# Mutations in a minibinder against a Cytophagales sugar phosphate isomerase/epimerase

The target was a sugar phosphate isomerase/epimerase from Cytophagales.

Target sequence: MSHALTRRSFLTQTGLALAASPLISPLTAVATPSAAEDFSIHLFSKHAQFLGYDELARVAAELGFDGLDLTVRPGGHVEPERVETDLPKAVDAMKKAGLRPLMMTTAINDPADPLTRRVLETAAKQGIRTYRTAWFHYPDAGSLPEALAGFRQKMKGLAEMNRQLGLRGAYQNHAGTYVGSSLWEIHELLRETPPEAMGCQYDIRHATVEGGQSWTTGLRLIAPRINSLDVKDFQWEAAGGKSKLVNKPLGEGTVEFARYFQMLKKLGIWGPISLHFEYDLGGAQEGSRTPTIPRETIFAAMRSDLQTLRRMLKEAGLAG

Starting binder: MSDEEFTNAVIDFQVSFGEDNLEEKLSEYSTKEEQIEYLEKKAKDMPTEKSKKQMEELIESLK

Backbone model:
Amino acid sequence: MSHALTRRSFLTQTGLALAASPLISPLTAVATPSAAEDFSIHLFSKHAQFLGYDELARVAAELGFDGLDLTVRPGGHVEPERVETDLPKAVDAMKKAGLRPLMMTTAINDPADPLTRRVLETAAKQGIRTYRTAWFHYPDAGSLPEALAGFRQKMKGLAEMNRQLGLRGAYQNHAGTYVGSSLWEIHELLRETPPEAMGCQYDIRHATVEGGQSWTTGLRLIAPRINSLDVKDFQWEAAGGKSKLVNKPLGEGTVEFARYFQMLKKLGIWGPISLHFEYDLGGAQEGSRTPTIPRETIFAAMRSDLQTLRRMLKEAGLAG
Amino acid sequence: MSDEEFTNAVIDFQVSFGEDNLEEKLSEYSTKEEQIEYLEKKAKDMPTEKSKKQMEELIESLK
């Protein structure tokens, strides 16, 4: 018959529902990945810039990708100054092919740039949920901690825009001399942003290059801030008494993927994956629109790495 | 220009342009002339006159 709830409980439930729903929704609009978005695999469209939107979407779907990580940046698939016109066309092509318009890679690192808001607003309207920022570069002189504090303020400004628009921004760790080659720099850069608004797009290849023996410590450090992932492989090759970094197909390099995926599972890390293809593909690895090898060779490489990644995820108990 | 100034100009462009791996790619070449030749090829491959001009401006600043 009636449950044990009291009249006080009923009024509280009614009052909370009436008072909370319409006023709180915009303040909590930052999207959380659904179970369907956990470890979804996206083709980084940089490597297919020789394809127009319709063909790109059809090929990515035929190869078995869940979606794209679309380049929305100068020289990419979508020029930022044309974003209101061209992004809807690219998203329409993805939807027609059954792909998720989930991820994009941008040149955004400044909330004061008018193009930042134009790109983010257009993306939000189109159903894109996550984006990778550009990087920062330290000035030649002055205090590195003070420079980093200034960059942190820019990340905070982007995080607030993301919250308002229901987007997740992510800063990628990257090998080299950029801000964010070390996971400790990423930690300091992001320590005042909510990870669901602005977090880390974790790249295991860059973490392996820059972290050496301590890459697992860096992963543990940044784990609470990871909201998306990049995957690629490399190895060190001897070159005249030095080591040269050579990008490789997945599983043919030195990245410890089995250990990495077990750590993701243990640490409770999840997110969409951008799959990158940075070994020699006749220029496609660098975004060439005129690759010097057959397209079918490029597609076969992409299919092979996708199959490898799905197998590794399955073996780790992270897929299926 | 010094090697350091060349590298910093490339990194500043890479950061503001949103390009991946440009510095890493350029490290495959042993001379600045070869690096500039690569950038010139990349500029011709840009999809718009604006992005081509941005790359050409970098190239001129490196000479």
């Amino acid at each position: 018959m009636s449950h044990a709830l009291t009249r006080r409980s009923f009024l509280t439930q009614t009052g909370l529902a009436l008072a909370a729903s319409p006023l709180i929704s915009p303040l909590t609009a930052v999207a959380t990945p659904s179970a369907a978005e956990d470890f979804s695999i996206h083709l980084f469209s940089k490597h297919a810039q020789f394809l127009g939107y319709d063909e790109l979407a059809r090929v990515a779907a035929e190869l078995g990708f869940d979606g794209l990580d679309l380049t929305v940046r100068p020289g990419g698939h979508v020029e930022p100054e044309r974003v209101e016109t061209d992004l809807p066309k690219a998203v329409d092509a993805m939807k027609k092919a059954g792909l998720r318009p989930l991820m994009m890679t941008t040149a955004i690192n400044d909330p004061a740039d008018p193009l930042t808001r134009r790109v983010l607003e257009t993306a939000a309207k189109q159903g894109i949920r996550t984006y990778r920022t550009a990087w920062f570069h330290y000035p030649d002189a002055g205090s590195l901690p003070e420079a980093l504090a200034g960059f942190r303020q820019k990340m905070k400004g982007l995080a607030e825009m993301n919250r308002q628009l229901g987007l997740r921004g992510a800063y990628q760790n990257h090998a080299g001399t950029y801000v964010g080659s070390s996971l400790w720099e990423i930690h300091e850069l992001l320590r005042e942003t909510p990870p669901e608004a602005m977090g880390c797009q974790y790249d295991i290849r860059h973490a392996t290059v820059e972290g050496g023996q301590s890459w697992t410590t860096g992963l543990r450090l940044i784990a609470p801030r990871i909201n998306s992932l990049d995957v690629k492989d490399f190895q060190w090759e001897a070159a005249g008494g030095k080591s040269k970094l050579v990008n490789k197909p997945l599983g043919e390099g030195t990245v410890e993927f089995a250990r990495y995926f077990q750590m993701l599972k243990k640490l409770g890390i999840w997110g969409p994956i951008s799959l990158h293809f940075e070994y020699d593909l006749g220029g496609a690895q660098e975004g060439s629109r005129t690759p010097t090898i057959p397209r079918e060779t490029i597609f076969a490489a992409m299919r092979s790495d996708l199959q490898t990644l799905r197998r590794m995820l399955k073996e780790a108990g992270l897929a299926g | 220009m010094s090697d350091e100034e060349f590298t910093n100009a490339v990194i500043d462009f890479q950061v503001s342009f949103g390009e991946d791996n440009l510095e890493e790619k350029l490290s495959e070449y042993s001379t600045k002339e070869e690096q500039i030749e690569y950038l010139e090829k990349k500029a011709k491959d840009m999809p718009t006159e604006k992005s081509k001009k941005q790359m050409e401006e970098l190239i001129e600043s490196l000479k």

All structures and changes in binding came from computation, not measurement.

## E to R at position 19, D to E at position 20

Computed binding fell sharply, and the starting design remained the incumbent. In the binder's first loop, D20 had formed salt bridges with target K46, R73 and R132, while E19 only grazed the target. The mutant could not be placed reliably. An added arginine and a longer acid may together have suited this basic site poorly.

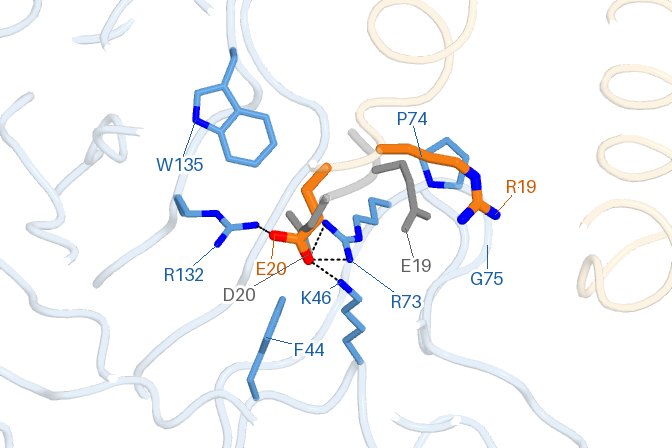
The mutations to R19 and E20 near target K46, R73 and R132, with old side chains gray, new ones orange and target residues blue. These views use one predicted model apiece and draw its polar contacts as dashes; a bond that most other predictions lack is treated as absent in the text.

## G to V at position 18, E to F at 19, D to I at 20, K to E at 42

These mutations were predicted to be strongly deleterious and were dropped. No dependable binding mode emerged. Binder G18 had hydrogen-bonded through its backbone to target R73, whereas K42, in helix 3, had only brushed target E286. Making the loop bulky and hydrophobic plausibly left the basic site without a partner.

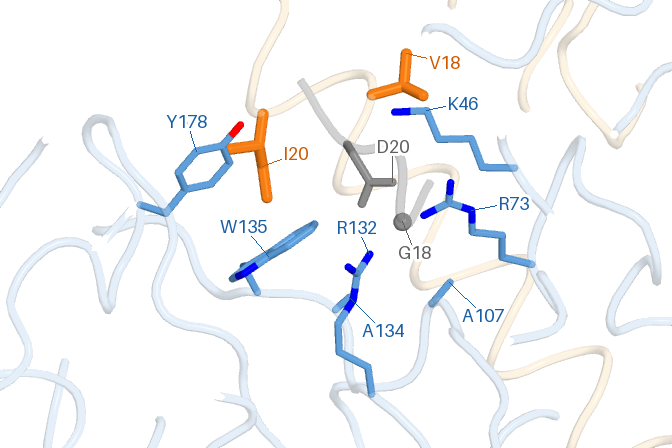
The mutations to V18 and I20, laid onto the earlier pose near target K46, R73 and R132.

## M to Y at position 46, T to N at position 48

The modelled interface improved, and this mutant became the incumbent. In the binder loop after helix 3, N48 kept the hydrogen bond that threonine had made to target E79. Binder Y46 made no persistent contact, and K50 stopped packing against target E81. The contacts did not explain the gain.

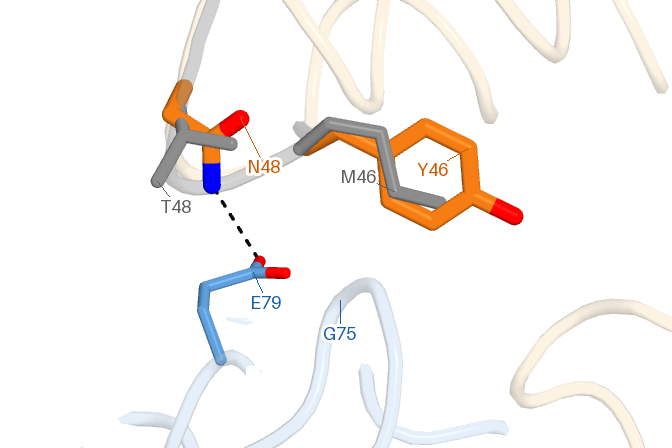
The mutations to Y46 and N48 beside target G75 and E79.

## D to R at position 20, K to L at position 42

This pair was expected to hurt greatly and was discarded. The mutant had no trustworthy pose. Arginine replaced the acid facing target K46, R73 and R132, probably turning attraction into repulsion. Binder K42 had also hydrogen-bonded to the backbone of target E286, which a leucine side chain cannot do.

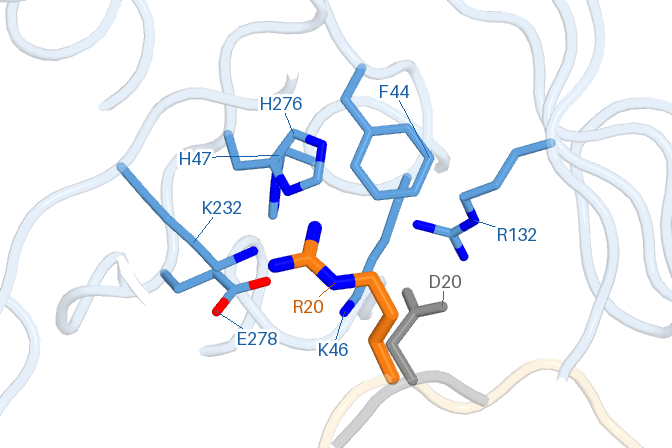
The mutation to R20, laid onto the earlier pose near target K46, R132 and E278.

## E to L at position 19, S to T at position 51

Computed binding hardly moved, so the incumbent stood. Binder L19 gave up a marginal contact with target W135, and T51, in helix 4, only skimmed target P74 and E79, much as serine had. Binder V15 lost its packing against target W135, H137 and Y178.

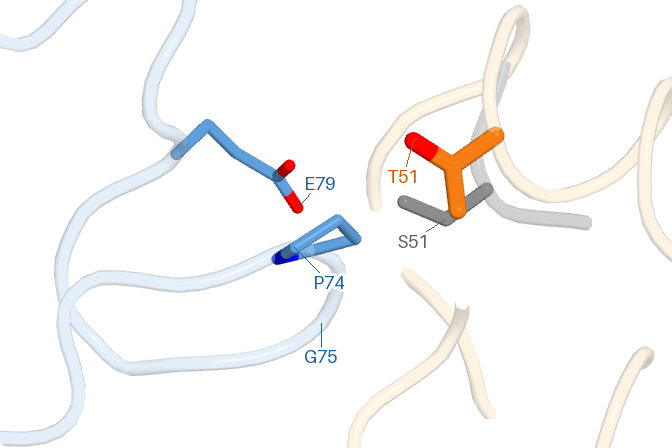
The mutation to T51 near target P74, G75 and E79.

## F to M at position 17, K to R at 32, Q to K at 35, S to T at 51

This set was predicted to strengthen binding and was carried forward. In helix 1, binder M17 packed against target P74 as phenylalanine had, while R32 and K35, in helix 3, made no lasting contact. This time T51 packed against P74 and hydrogen-bonded to target E79. Threonine's methyl and hydroxyl suit that pairing, though its share of the gain was not isolated.

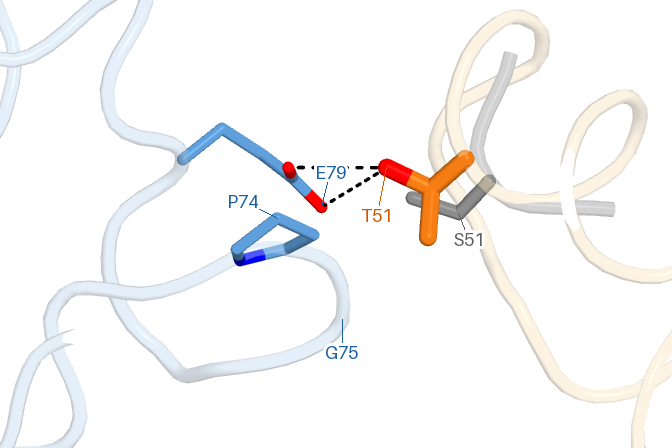
The mutation to T51 alongside target P74, G75 and E79.

## D to E at position 12, K to N at position 50

The pair was predicted to be neutral and was not kept. In helix 1, the longer binder E12 lost aspartate's hydrogen bond to target H137. Position 50, in helix 4, stayed at the fringe of target E81. A new hydrogen bond from binder N48 to E81 may have offset the loss.

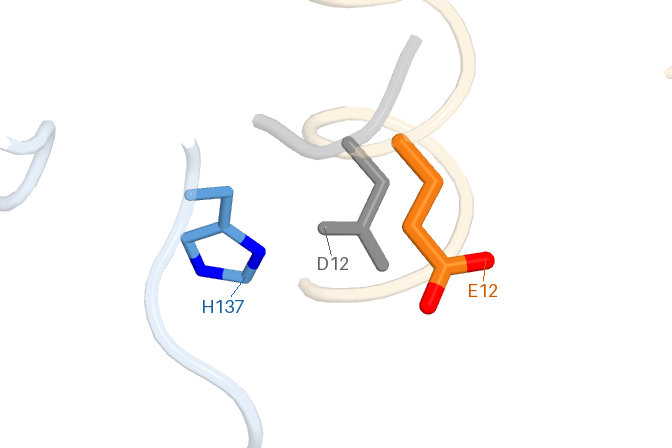
The mutation to E12 beside target H137.

## G to P at position 18, D to L at position 20

The modelled interface deteriorated severely, leaving the incumbent in place. The binder shifted, and its P18 packed against target A134 and W135 in place of glycine's backbone bond to R73. Binder L20 kept none of aspartate's salt bridges, and N21 lost its hydrogen bond to target E278. New packing apparently could not replace these polar contacts.

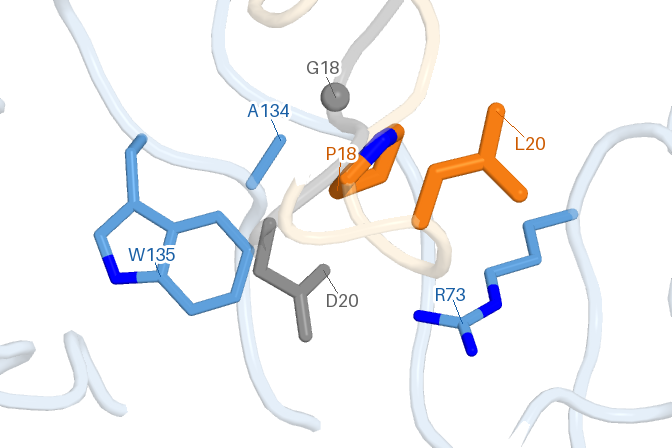
The mutations to P18 and L20 near target R73, A134 and W135, with the old binder laid onto the new pose.

## E to L at position 19, L to F at position 58

Computed binding went up, making this mutant the incumbent. Binder L19 only grazed target R73 and W135, and position 58, in helix 4, had no stable target contact before or after. L19 had already appeared in a neutral mutant, and the contacts offered no clear explanation here.

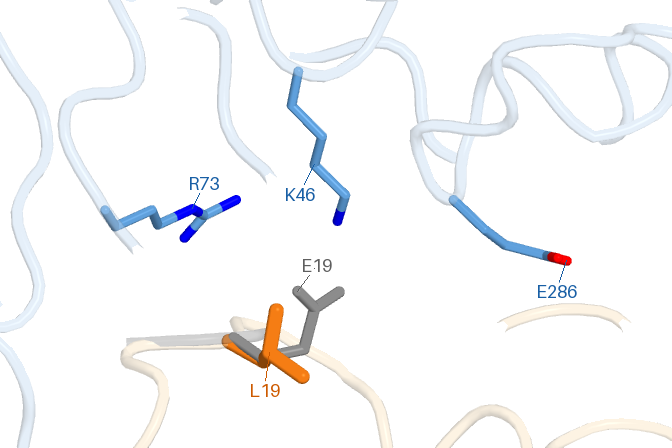
The mutation to L19 near target K46, R73 and E286.

## N to T at position 48, T to S at position 51

These reversions were predicted to weaken binding and were rejected. Binder position 48 still packed against target E79. S51 kept the hydrogen bond to E79 but lost the packing against target P74, suggesting that threonine's methyl was useful. Binder Q14 also stopped packing against target Y178.

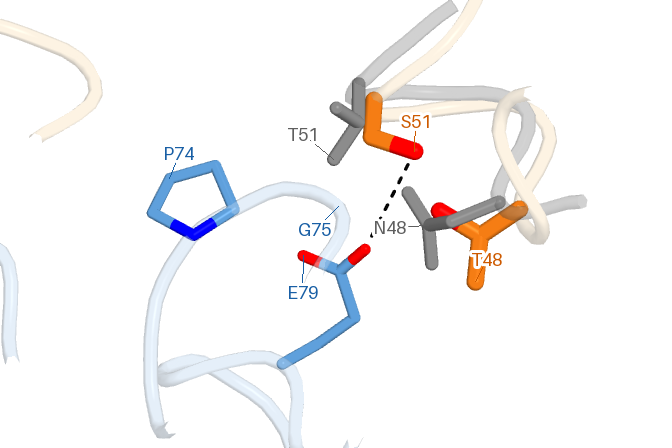
The mutations to T48 and S51 near target P74, G75 and E79.

## D to Q at position 12, D to E at position 20

Computed binding went down, and the incumbent was retained. Binder Q12 packed against target H137 without the former hydrogen bond. E20 preserved all the salt bridges and packed more widely, but lay near the like charge of target E278. Either mutation could have been responsible.

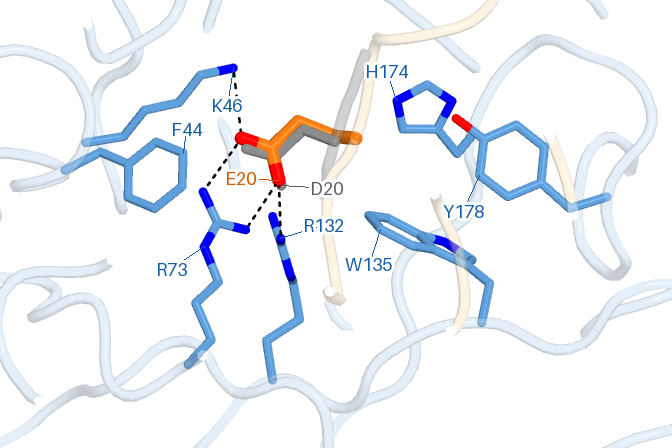
The mutation to E20 among target K46, R73, R132, W135 and H174.

## Q to E at position 14, L to S at 19, E to D at 24, D to E at 45

The predicted effect was neutral, and nothing was carried forward. Binder E14, in helix 1, kept a hydrogen bond to target Y178, and S19 stayed peripheral. In helix 3, E45 kept hydrogen bonds to target R289 and T290 but lost packing. The shorter D24, in helix 2, lost the salt bridge to target R205. Binder D20 traded its bridges to R73 and R132 for closer contact with target H174, at surprisingly little overall cost.

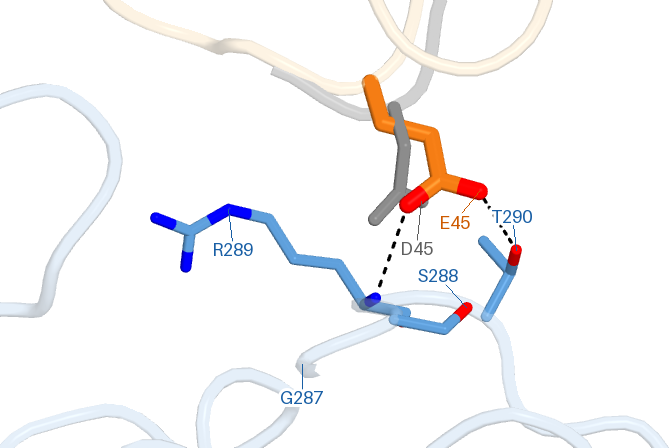
The mutation to E45 beside target S288, R289 and T290.

## K to N at position 50, Q to R at position 54

These helix 4 mutations were predicted to be beneficial and gave a new incumbent. Binder N50 gave up lysine's salt bridge to target E81, and R54 gained only a glancing contact with target P74. The bridge seemed dispensable, but the source of the gain was unclear.

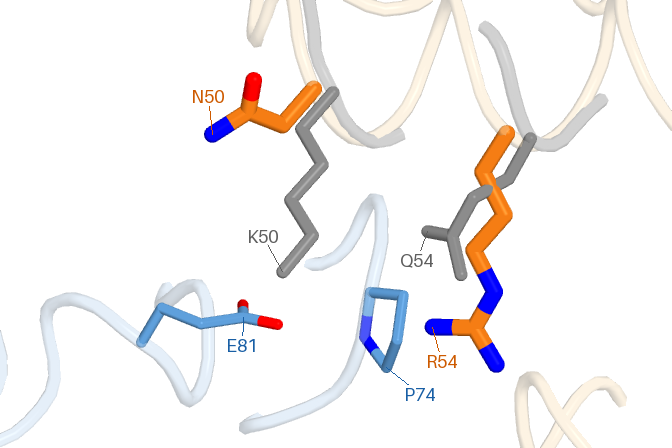
The mutations to N50 and R54 near target P74 and E81.

## K to D at position 25, Y to R at position 46

The modelled interface deteriorated markedly, and both mutations were dropped. In helix 2, binder D25 replaced a salt bridge to target E286 with a like-charge pairing. Binder Y46 had by now packed against target G75, whereas R46 sat close to target R289. Repulsion at both sites probably outweighed a new bridge from binder E28 to target K244.

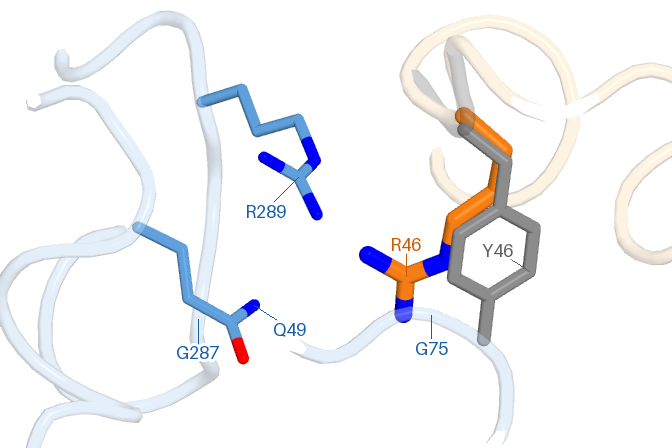
The mutation to R46 near target G75 and R289.

## Q to R at position 14, G to N at 18, N to H at 21, P to M at 47

This combination was predicted to weaken binding drastically and was set aside. Its placement on the target was uncertain. In the incumbent, binder G18 and N21 had hydrogen-bonded to target R73 and E278, P47 had packed against target R289, and Q14 had skirted target Y178. The first loop may depend on glycine's flexibility, although no single cause could be assigned.

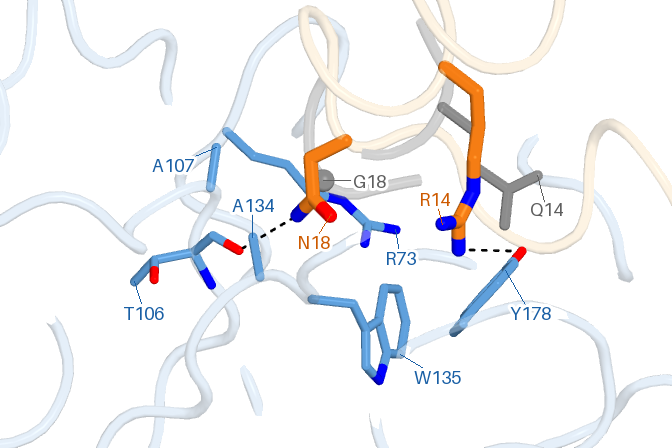
The mutations to R14 and N18 near target R73, W135 and Y178.

## L to V at position 19, D to N at position 20

This pair was expected to hurt, so the incumbent stayed. Binder V19 gained packing against target R73. N20 packed against target W135 and hydrogen-bonded to H174 but formed no salt bridges. Because asparagine resembles aspartate in shape, the missing charge was the likely cost.

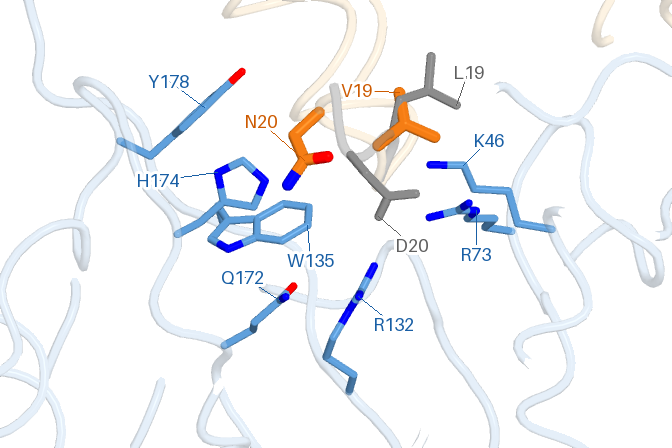
The mutations to V19 and N20 near target K46, R73, R132 and H174.

## Final design

The best design was the incumbent that emerged from the mutations to N50 and R54. It also carried M17, L19, R32, K35, Y46, N48, T51 and F58. Its predicted binding was far better than that of the starting design, and its interface was modelled with confidence.

Final binder: MSDEEFTNAVIDFQVSMGLDNLEEKLSEYSTREEKIEYLEKKAKDYPNENTKKRMEEFIESLK

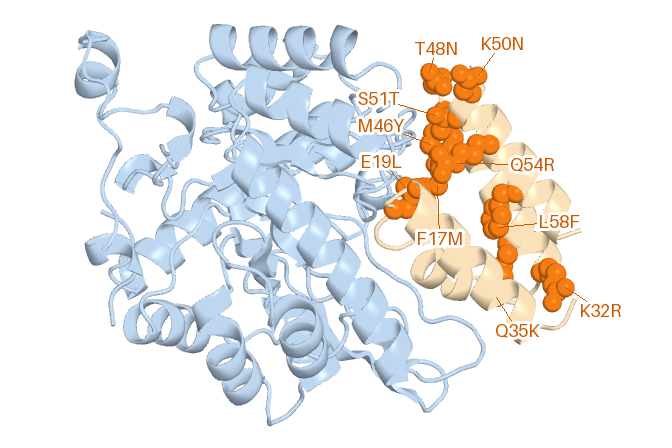
The final complex, with the target pale blue, the binder pale orange and side chains that differ from the start as orange spheres.

## What the predictions favored

Above all, the predictions favored aspartate at binder position 20, facing target K46, R73 and R132, and glycine at 18, with its backbone bonded to R73. Every mutant that replaced either fared worse, although other mutations always accompanied the change. Nearby, binder N21 supplied a polar partner for target E278, while position 19 tolerated acidic, hydrophobic and small polar side chains.

Along helix 1, the favored design placed hydrophobic I11, V15 and M17 against target Y178, W135 and P74, respectively, and polar N8 and D12 against target D140 and H137. Binder K25, Y38 and K42 offered a positive charge or hydrogen-bond donors to target E286, while D45 and P47 lay against target R289. Threonine at 51 suited target P74 and E79 together. The salt bridges from binder positions 24 and 50 appeared less important.

The predictions argued against uncharged or basic residues at position 20, replacing G18, and like-charge pairings such as an acid at 25 with arginine at 46.